Exploring a minibinder against a Halobacteriales phosphoribosyltransferase

The starting design is a helical minibinder of 75 residues that rests its first and third helices, and a little of its second, against a mostly helical face of a phosphoribosyltransferase from Halobacteriales. All structures here are computed, and the effect of each mutation is inferred from a prediction rather than measured.

The target sequence is: MSDLPDEFPCRLLTWDYVDRLARELAHEVRGSYDPDAVVAVARGGLVPARIVCDSLGVDDLISLKVEHYVGTGAAGDGPSVRYPLSDGAVAGKDLLVVDDIADTGRTFGHTVDYLEGVDGGPAGVRTGALQLLPDSEADLDFVATHPDEFAWMVYPWNFLEDMCDLVPRLMTLADGKRFSEDELYRLFYEYHGVDRVHFEVIQGGRLGEALTELERRGVVEPTGRDRPDAPEWQLA

The starting binder sequence is: MDEFDEFIREMMRELAEFIEKNGLDDLFDDEEFRSLLEELRELINDAYRNGDYDDIEKIREVFEELKELVEEKAR

Predicted starting complex, target first:
Amino acid sequence: MSDLPDEFPCRLLTWDYVDRLARELAHEVRGSYDPDAVVAVARGGLVPARIVCDSLGVDDLISLKVEHYVGTGAAGDGPSVRYPLSDGAVAGKDLLVVDDIADTGRTFGHTVDYLEGVDGGPAGVRTGALQLLPDSEADLDFVATHPDEFAWMVYPWNFLEDMCDLVPRLMTLADGKRFSEDELYRLFYEYHGVDRVHFEVIQGGRLGEALTELERRGVVEPTGRDRPDAPEWQLA
Amino acid sequence: MDEFDEFIREMMRELAEFIEKNGLDDLFDDEEFRSLLEELRELINDAYRNGDYDDIEKIREVFEELKELVEEKAR
């Protein structure tokens, strides 16, 4: 979040859309590959991978949380996983690694390197994602869709978390003292290209839910001067 | 699917710009407007759920109804 420019496009996605993408990804896989197990890249890959498993009839689902770290060049630097696989877990299996989106492909590369380096390594590893961002150098085996433009994808399983990150950021960027929901929708359009029509149609207008959660976390608070029918918020 | 997704995003952006030009307060609280948005949401989700993107005319009709309602409310 801190490395992003002030303005960048976001796209809100529905459950039905991502379910369709995952089923299309599975269709692409079925045409050329019969995996013994699916490896979900946590967290974003968990839902897509589960749907792919259902579509392919694959019972063996593994999740990996790849730790991202900056090495100093010392021996032993490289990707690790938070919960290592047991010996032989993937031995001789044809694996399909699934994540929701690929930008640089680094997470996929790290995941494949880990899997190929375990004792009793796999017979083969292929990779799949719901979306591959434009200008990506990632070389994936299967991709459900290729967006034409960069956008930060707000997946339905991540909507609340994304809103809880973005709303306080918008309040800071706007340098205002009081924000109504109407003003926050305007800021989302100004900074992220997401208008209120998109919020209402795609997500059912869940901004109020995010404000409630941010208040529970102590990140925002009501201004105390708002009217009951027109609540206003400020950074706490 | 990609062409359908682009169509939906462009139509929603067009509607949002149309609403902005007409300067309507509280439009998103209007019962008729919300009913049409819900119908639009259901049509879009049904298309994704069924994988059937060939019949966009119903969706286009709802967008036109939404624009007509905005004009009526702006009067």

On one side of the site, the binder's M12, L15, A16, F28, L37 and R41 gather around the target's stretch from D195 to I202, which includes the nonpolar V197 and V201. On the other, the binder's M1, N45, Y48 and R49 meet the target helix carrying D16, Y17 and R20. Salt bridges join binder D5 to target R11, binder R34 to target E200, and binder R49 to target D16. Each trial mutates the template, meaning the best design so far, and is compared with it.

What happens with N45H, in the binder's third helix? Predicted binding is reduced. The asparagine lies against target D16, and the histidine keeps that contact while adding a hydrogen bond to it. The contacts alone do not explain the decline, though a rigid ring may be harder to accommodate here than a small amide. The starting design remains the template.

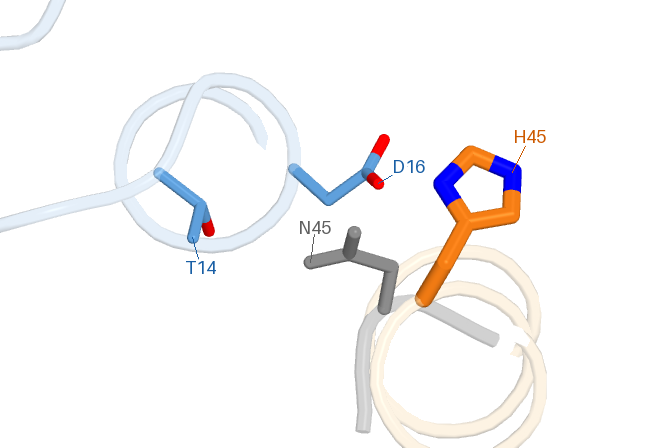
N45H is shown near target T14 and D16, with the old side chain in gray, the new one in orange and the target's residues in blue. Only one of the repeated predictions is pictured each time, with dashes for its possible hydrogen bonds; only those that persist from model to model count as bonds in the text.

How does the binder respond to E6V+Y48F? The pair is predicted to be neutral and is not kept. In the first helix, valine removes a negative charge close to target D148 but finds no lasting contact of its own. In the third, phenylalanine touches target D16 and Y17 just as tyrosine does, and its backbone still hydrogen-bonds to target R20. This suggests that the tyrosine hydroxyl is dispensable, although the two mutations could be offsetting each other.

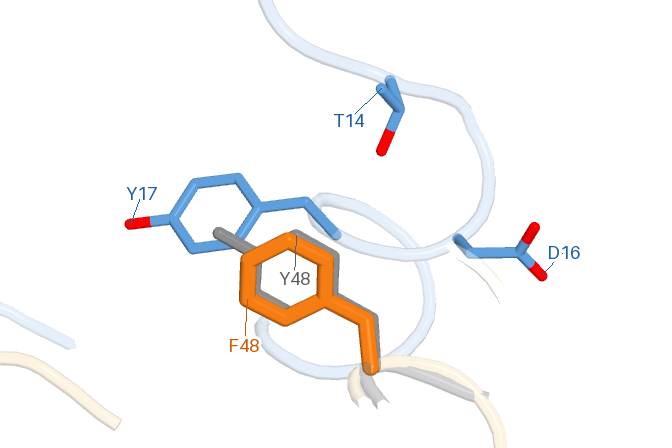
Y48F is shown with target T14, D16 and Y17.

What about R13H+F28Y, in the first and second helices? By the model, this variant is less likely to bind. R13 only grazes target D195 and H198, whereas histidine settles against D195 and hydrogen-bonds to it. Y28 covers the same target residues as the phenylalanine: R196, V197 and E200. Elsewhere, binder L37 reaches target V201, but binder D5 loses its salt bridge and binder M12 leaves target I202. This trial alone cannot assign the decline to either mutation, and neither is carried forward.

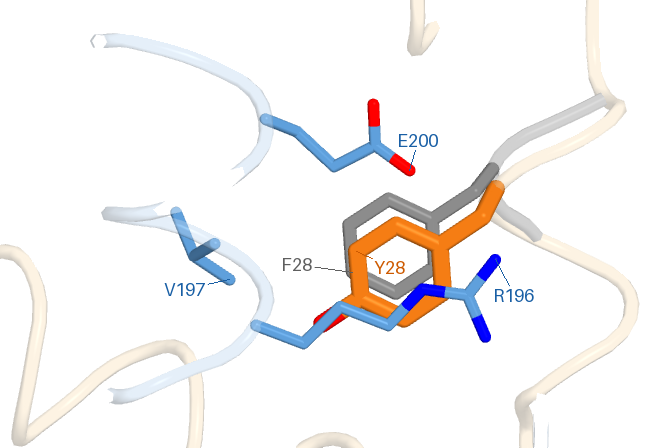
F28Y is shown with target R196, V197 and E200.

And if the mutations are F28Y+R41N? Predicted binding is essentially unchanged, so the template stays. Y28 again keeps the contacts of the original ring. In the third helix, the shorter N41 still touches target V201 and now hydrogen-bonds to its backbone, a job that suits an amide. The binder's R9, R13 and L37 pick up target H198, Y189 and V201, respectively, while binder D2 loses its hydrogen bond to target T145 and M12 slips off target I202. The gains and losses may simply cancel.

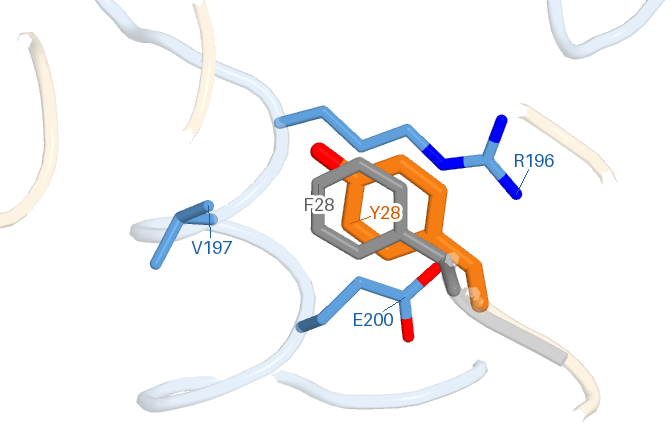
F28Y is shown beside target R196, V197 and E200.

What does R41M do? Predicted affinity falls sharply, and the mutation is dropped. Arginine touches target V201, while methionine touches both V201 and I202, and binder M12 loses I202. Matching a nonpolar side chain to nonpolar neighbors looks attractive, but arginine and asparagine both have polar tips that methionine lacks. One inference is that this spot, close to target E200 and an available backbone group, calls for hydrogen-bonding ability.

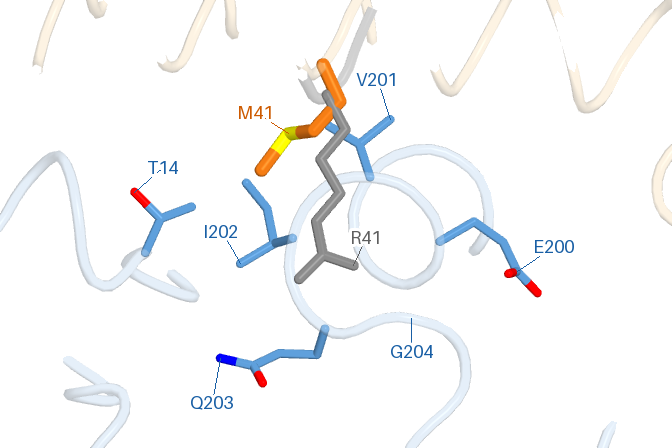
R41M is shown with target T14 and the stretch from E200 to G204.

How does R49K, further along the third helix, fare? It is predicted to be harmless, but offers no gain and is not kept. Lysine retains the positive charge and the hydrogen bond from its backbone to target R20, yet gives up both the salt bridge and the close contact with target D16. Binder D5 also loses its salt bridge with target R11. These charge pairs seem to contribute little, perhaps because water competes well for them.

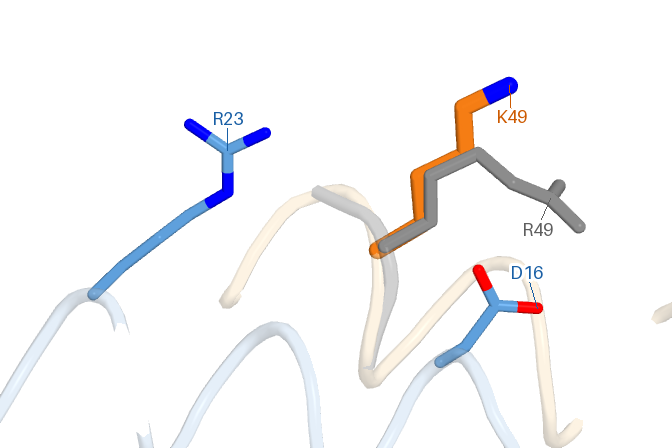
R49K is shown with target D16 and R23.

Does L40I make a difference? Predicted affinity holds about steady, and the template is unchanged. Both leucine and isoleucine only brush target V201 from the third helix, so moving the branch of the side chain changes little at the interface. The salt bridge from binder D5 disappears again, with no apparent cost.

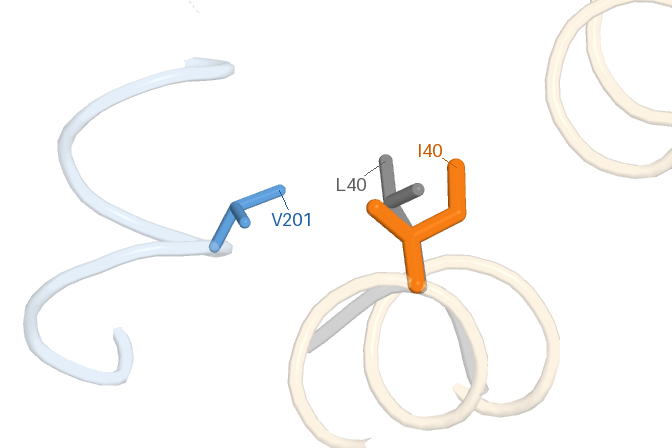
L40I is shown with target V201.

What comes of I19Y, in the first helix? It is predicted to be harmful and is set aside. Isoleucine lies just within reach of target V197, and tyrosine makes fuller contact with it. However, binder A16 loses target D195 and V197, and M12 loses target I202. Binder E20 moves against target Y189 and D195, bringing negative charges together at the latter. The large ring probably displaces the helix, sacrificing the close fit of its neighbors.

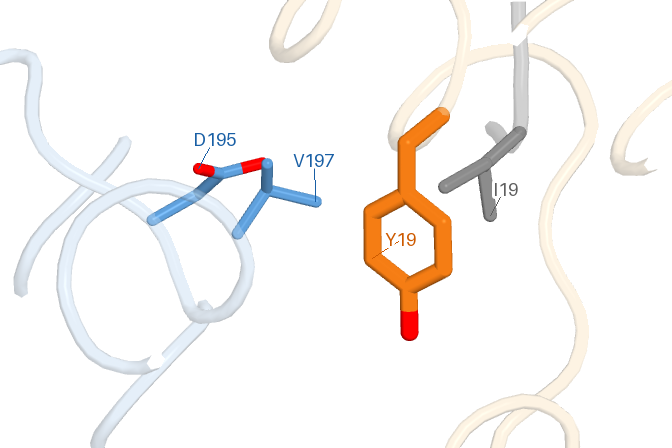
I19Y is shown with target D195 and V197.

What does F28Y do on its own? Predicted binding is improved, and this variant becomes the template. The ring still lies across target R196, V197 and E200. Elsewhere, binder R9 gains target H198, and binder R13 and E17 gain target Y189, while the D5 salt bridge is lost. A ring with a polar tip plausibly suits a valine flanked by charged residues, though the hydroxyl shows no hydrogen bond to the target, and the benefit may come from a subtle reseating of the first helix. In hindsight, R13H appears to have been the liability in its pair, and R41N seems to have masked the predicted gain in its own.

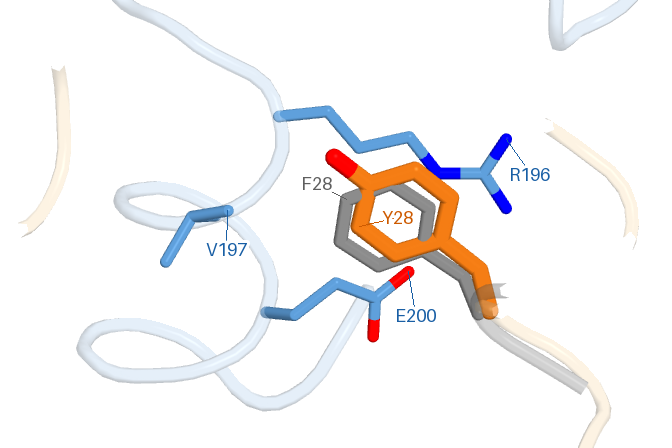
F28Y is shown alongside target R196, V197 and E200.

With Y28 in place, what is the effect of I8V+A16S, both in the first helix? The model finds the binder about as likely to bind as before, so neither is kept. Position 8 has no persistent target contact with either side chain. Serine preserves alanine's contacts with target D195 and V197, and adds hydrogen bonds to D195 and the V197 backbone. Meanwhile, binder R13 loses target Y189 and L37 loses target E200. The new bonds may do no more than repay these losses and the cost of taking a hydroxyl out of water.

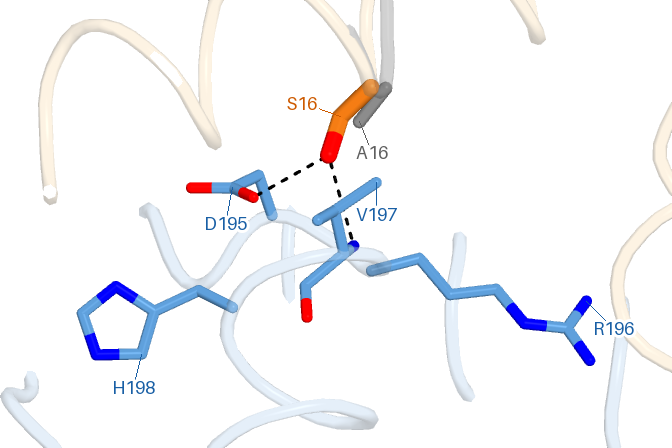
A16S is shown with target D195, R196, V197 and H198.

How does M12S, also in the first helix, turn out? It is predicted to be neutral, and the template keeps its methionine. That side chain spans target V197, H198, V201 and I202. Serine retains V197 and H198, lets go of the rest, and hydrogen-bonds to D195 and H198. The backbone of binder R13 also bonds to target D195, and binder I44 reaches target V201. Against this, binder L37 leaves V201, N45 leaves target D16, and R49 loses its backbone bond to target R20. Polar contacts thus appear able to stand in for the methionine's bulk.

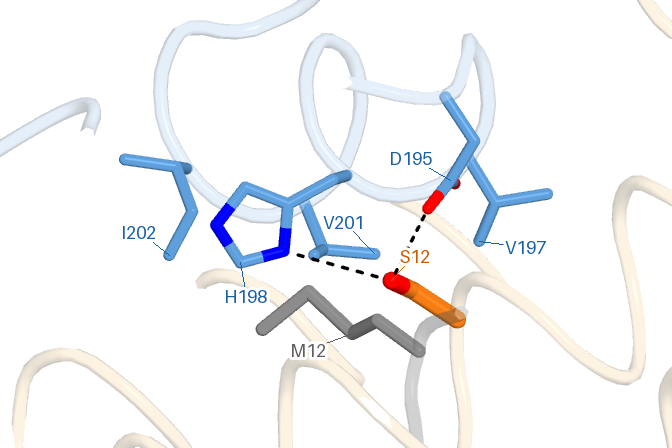
M12S is shown with target D195, V197, H198, V201 and I202.

What follows from R9Y+R41Y? The pair is predicted to be strongly deleterious and is discarded. In the first helix, Y9 removes a positive charge near target R11, keeps the contacts with R11 and H198, and hydrogen-bonds to the backbone of target C10. Y41 extends from target V201 to I202. The binder's D5 salt bridge returns, N45 bonds to target T14 and the R49 backbone bonds to target R23, while L37 loses target E200. These mostly appealing contacts do not explain the result. Neither mutation is isolated, but the resemblance to R41M suggests that a large, mostly nonpolar side chain reaching I202 from position 41 fits poorly.

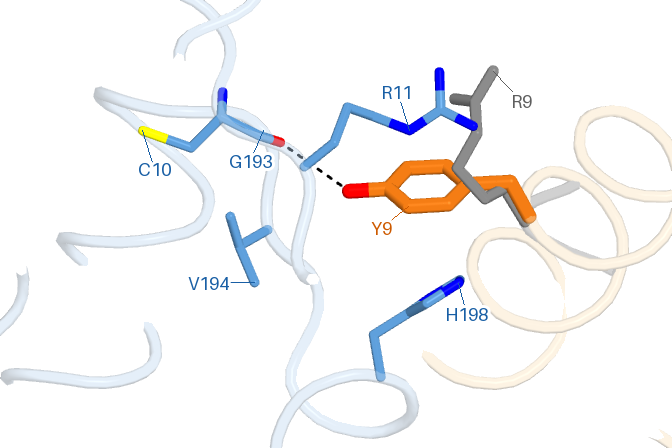
R9Y is shown with target C10, R11, G193, V194 and H198.

What happens when M12S+R41N is made? Predicted affinity rises, and this variant becomes the template. S12 hydrogen-bonds to target D195 and touches V197 and H198, giving up V201 and I202. N41 keeps position 41's contact with target V201 and adds a hydrogen bond to its backbone. The binder's R13 backbone bonds to target D195, and N45 now rests against target T14 and bonds to it, while R9 loses target H198 and L37 loses target E200. Neither mutation showed a predicted benefit earlier, so the gain seems to belong to the combination. Shortening both side chains may let the first and third helices settle together.

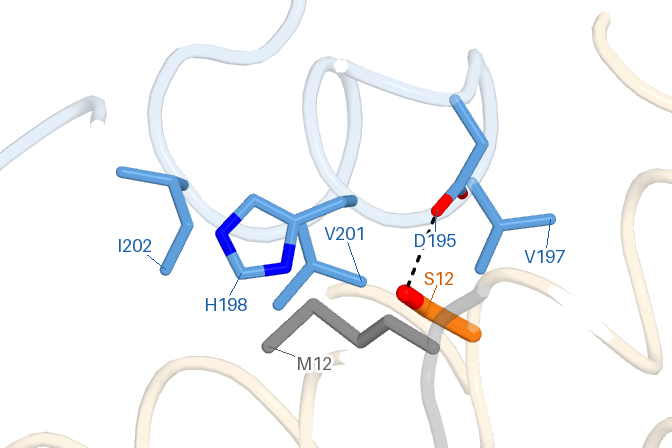
M12S is shown beside target D195, V197, H198, V201 and I202.

How does this template take L40F+N45D, both in the third helix? By the model, the variant is far less likely to bind, and it is not kept. L40 now rests against target V201, whereas phenylalanine only skims V197. N45 touches target T14 and D16 and bonds to T14, whereas aspartate ends up at target Y189, indicating a shifted pose. Binder S12 loses its bond to target D195, and binder R9 and R13 come away from target R11 and Y189. Repulsion between the aspartate and target D16, crowding by the ring, or both could be responsible.

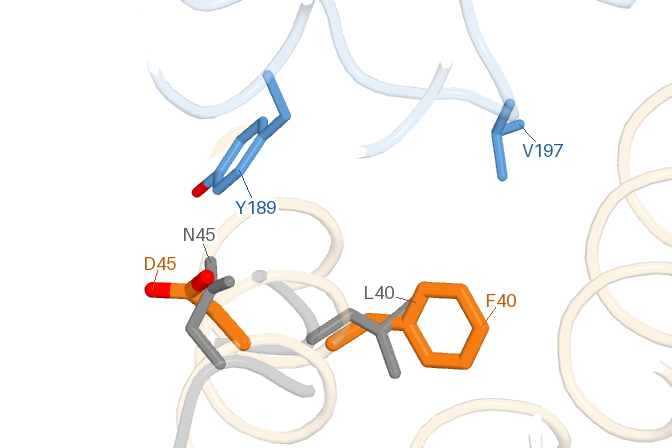
N45D and L40F are shown with target Y189 and V197, with the old binder laid onto the new pose.

What is the result of M1K+Y28N? Predicted binding is greatly reduced, and the template stands. Beforehand, M1, in the binder's opening loop, touches target Y17, and Y28 covers target R196, V197 and E200. Afterward, the model cannot place the binder with confidence, so no new contacts can be described. Losing the ring is a plausible cause, since asparagine offers much less surface, but the lysine's charge near target R20 could also contribute.

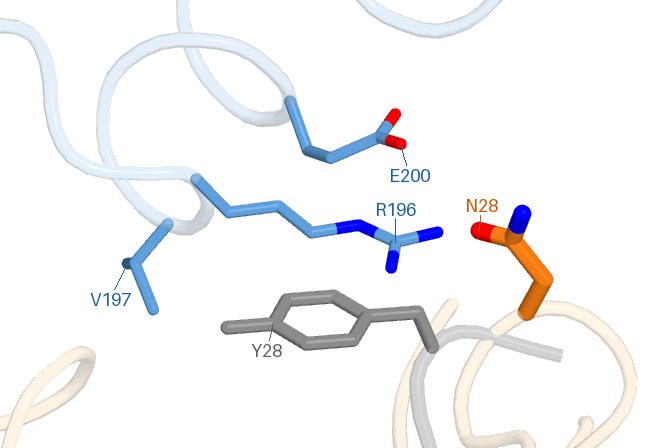
Y28N is shown with target R196, V197 and E200, with the variant laid onto the earlier design's pose.

The best design overall carries M12S+F28Y+R41N. It is more likely to bind than the start, by the model, and its interface is predicted with confidence.

Its sequence is: MDEFDEFIREMSRELAEFIEKNGLDDLYDDEEFRSLLEELNELINDAYRNGDYDDIEKIREVFEELKELVEEKAR

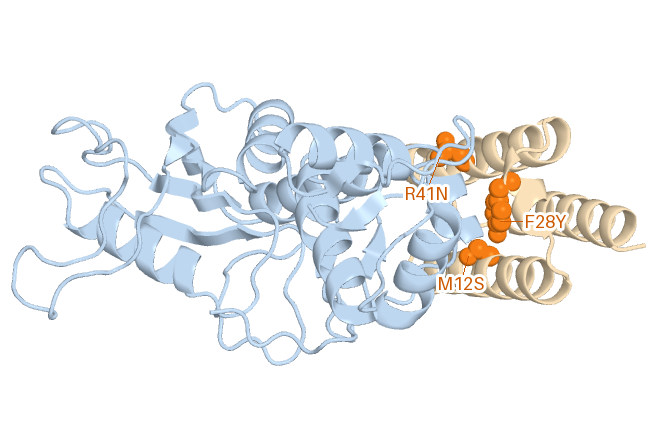
The whole final complex is shown with the target in pale blue, the binder in pale orange and the side chains that differ from the start as orange spheres.

The predictions favor a binder that fits closely around the target's D195 to V201 stretch. They favor an aromatic ring at binder position 28, preferably tyrosine, across target R196, V197 and E200. They also favor serine at 12 together with asparagine at 41, bonding to target D195 and the V201 backbone. Binder L15, A16, L37 and L40 supply modestly sized nonpolar contacts around target V197 and V201, while binder R13 and E17 meet target Y189. At the other side of the site, the preferred arrangement is a neutral amide at binder position 45, beside target T14 and D16, with an aromatic ring at 48 against target D16 and Y17. The salt bridges from binder D5 and R49 appear optional.

The predictions disfavor tyrosine at binder position 19, methionine at 41, and histidine at 45 and probably at 13. Tyrosine at 41, phenylalanine at 40, aspartate at 45 and removal of the ring at 28 are also suspect, although each was tried only alongside another mutation. On this surface, an added contact or hydrogen bond is no guarantee of better predicted binding, and the favored changes appear to be those that let neighboring helices sit well together.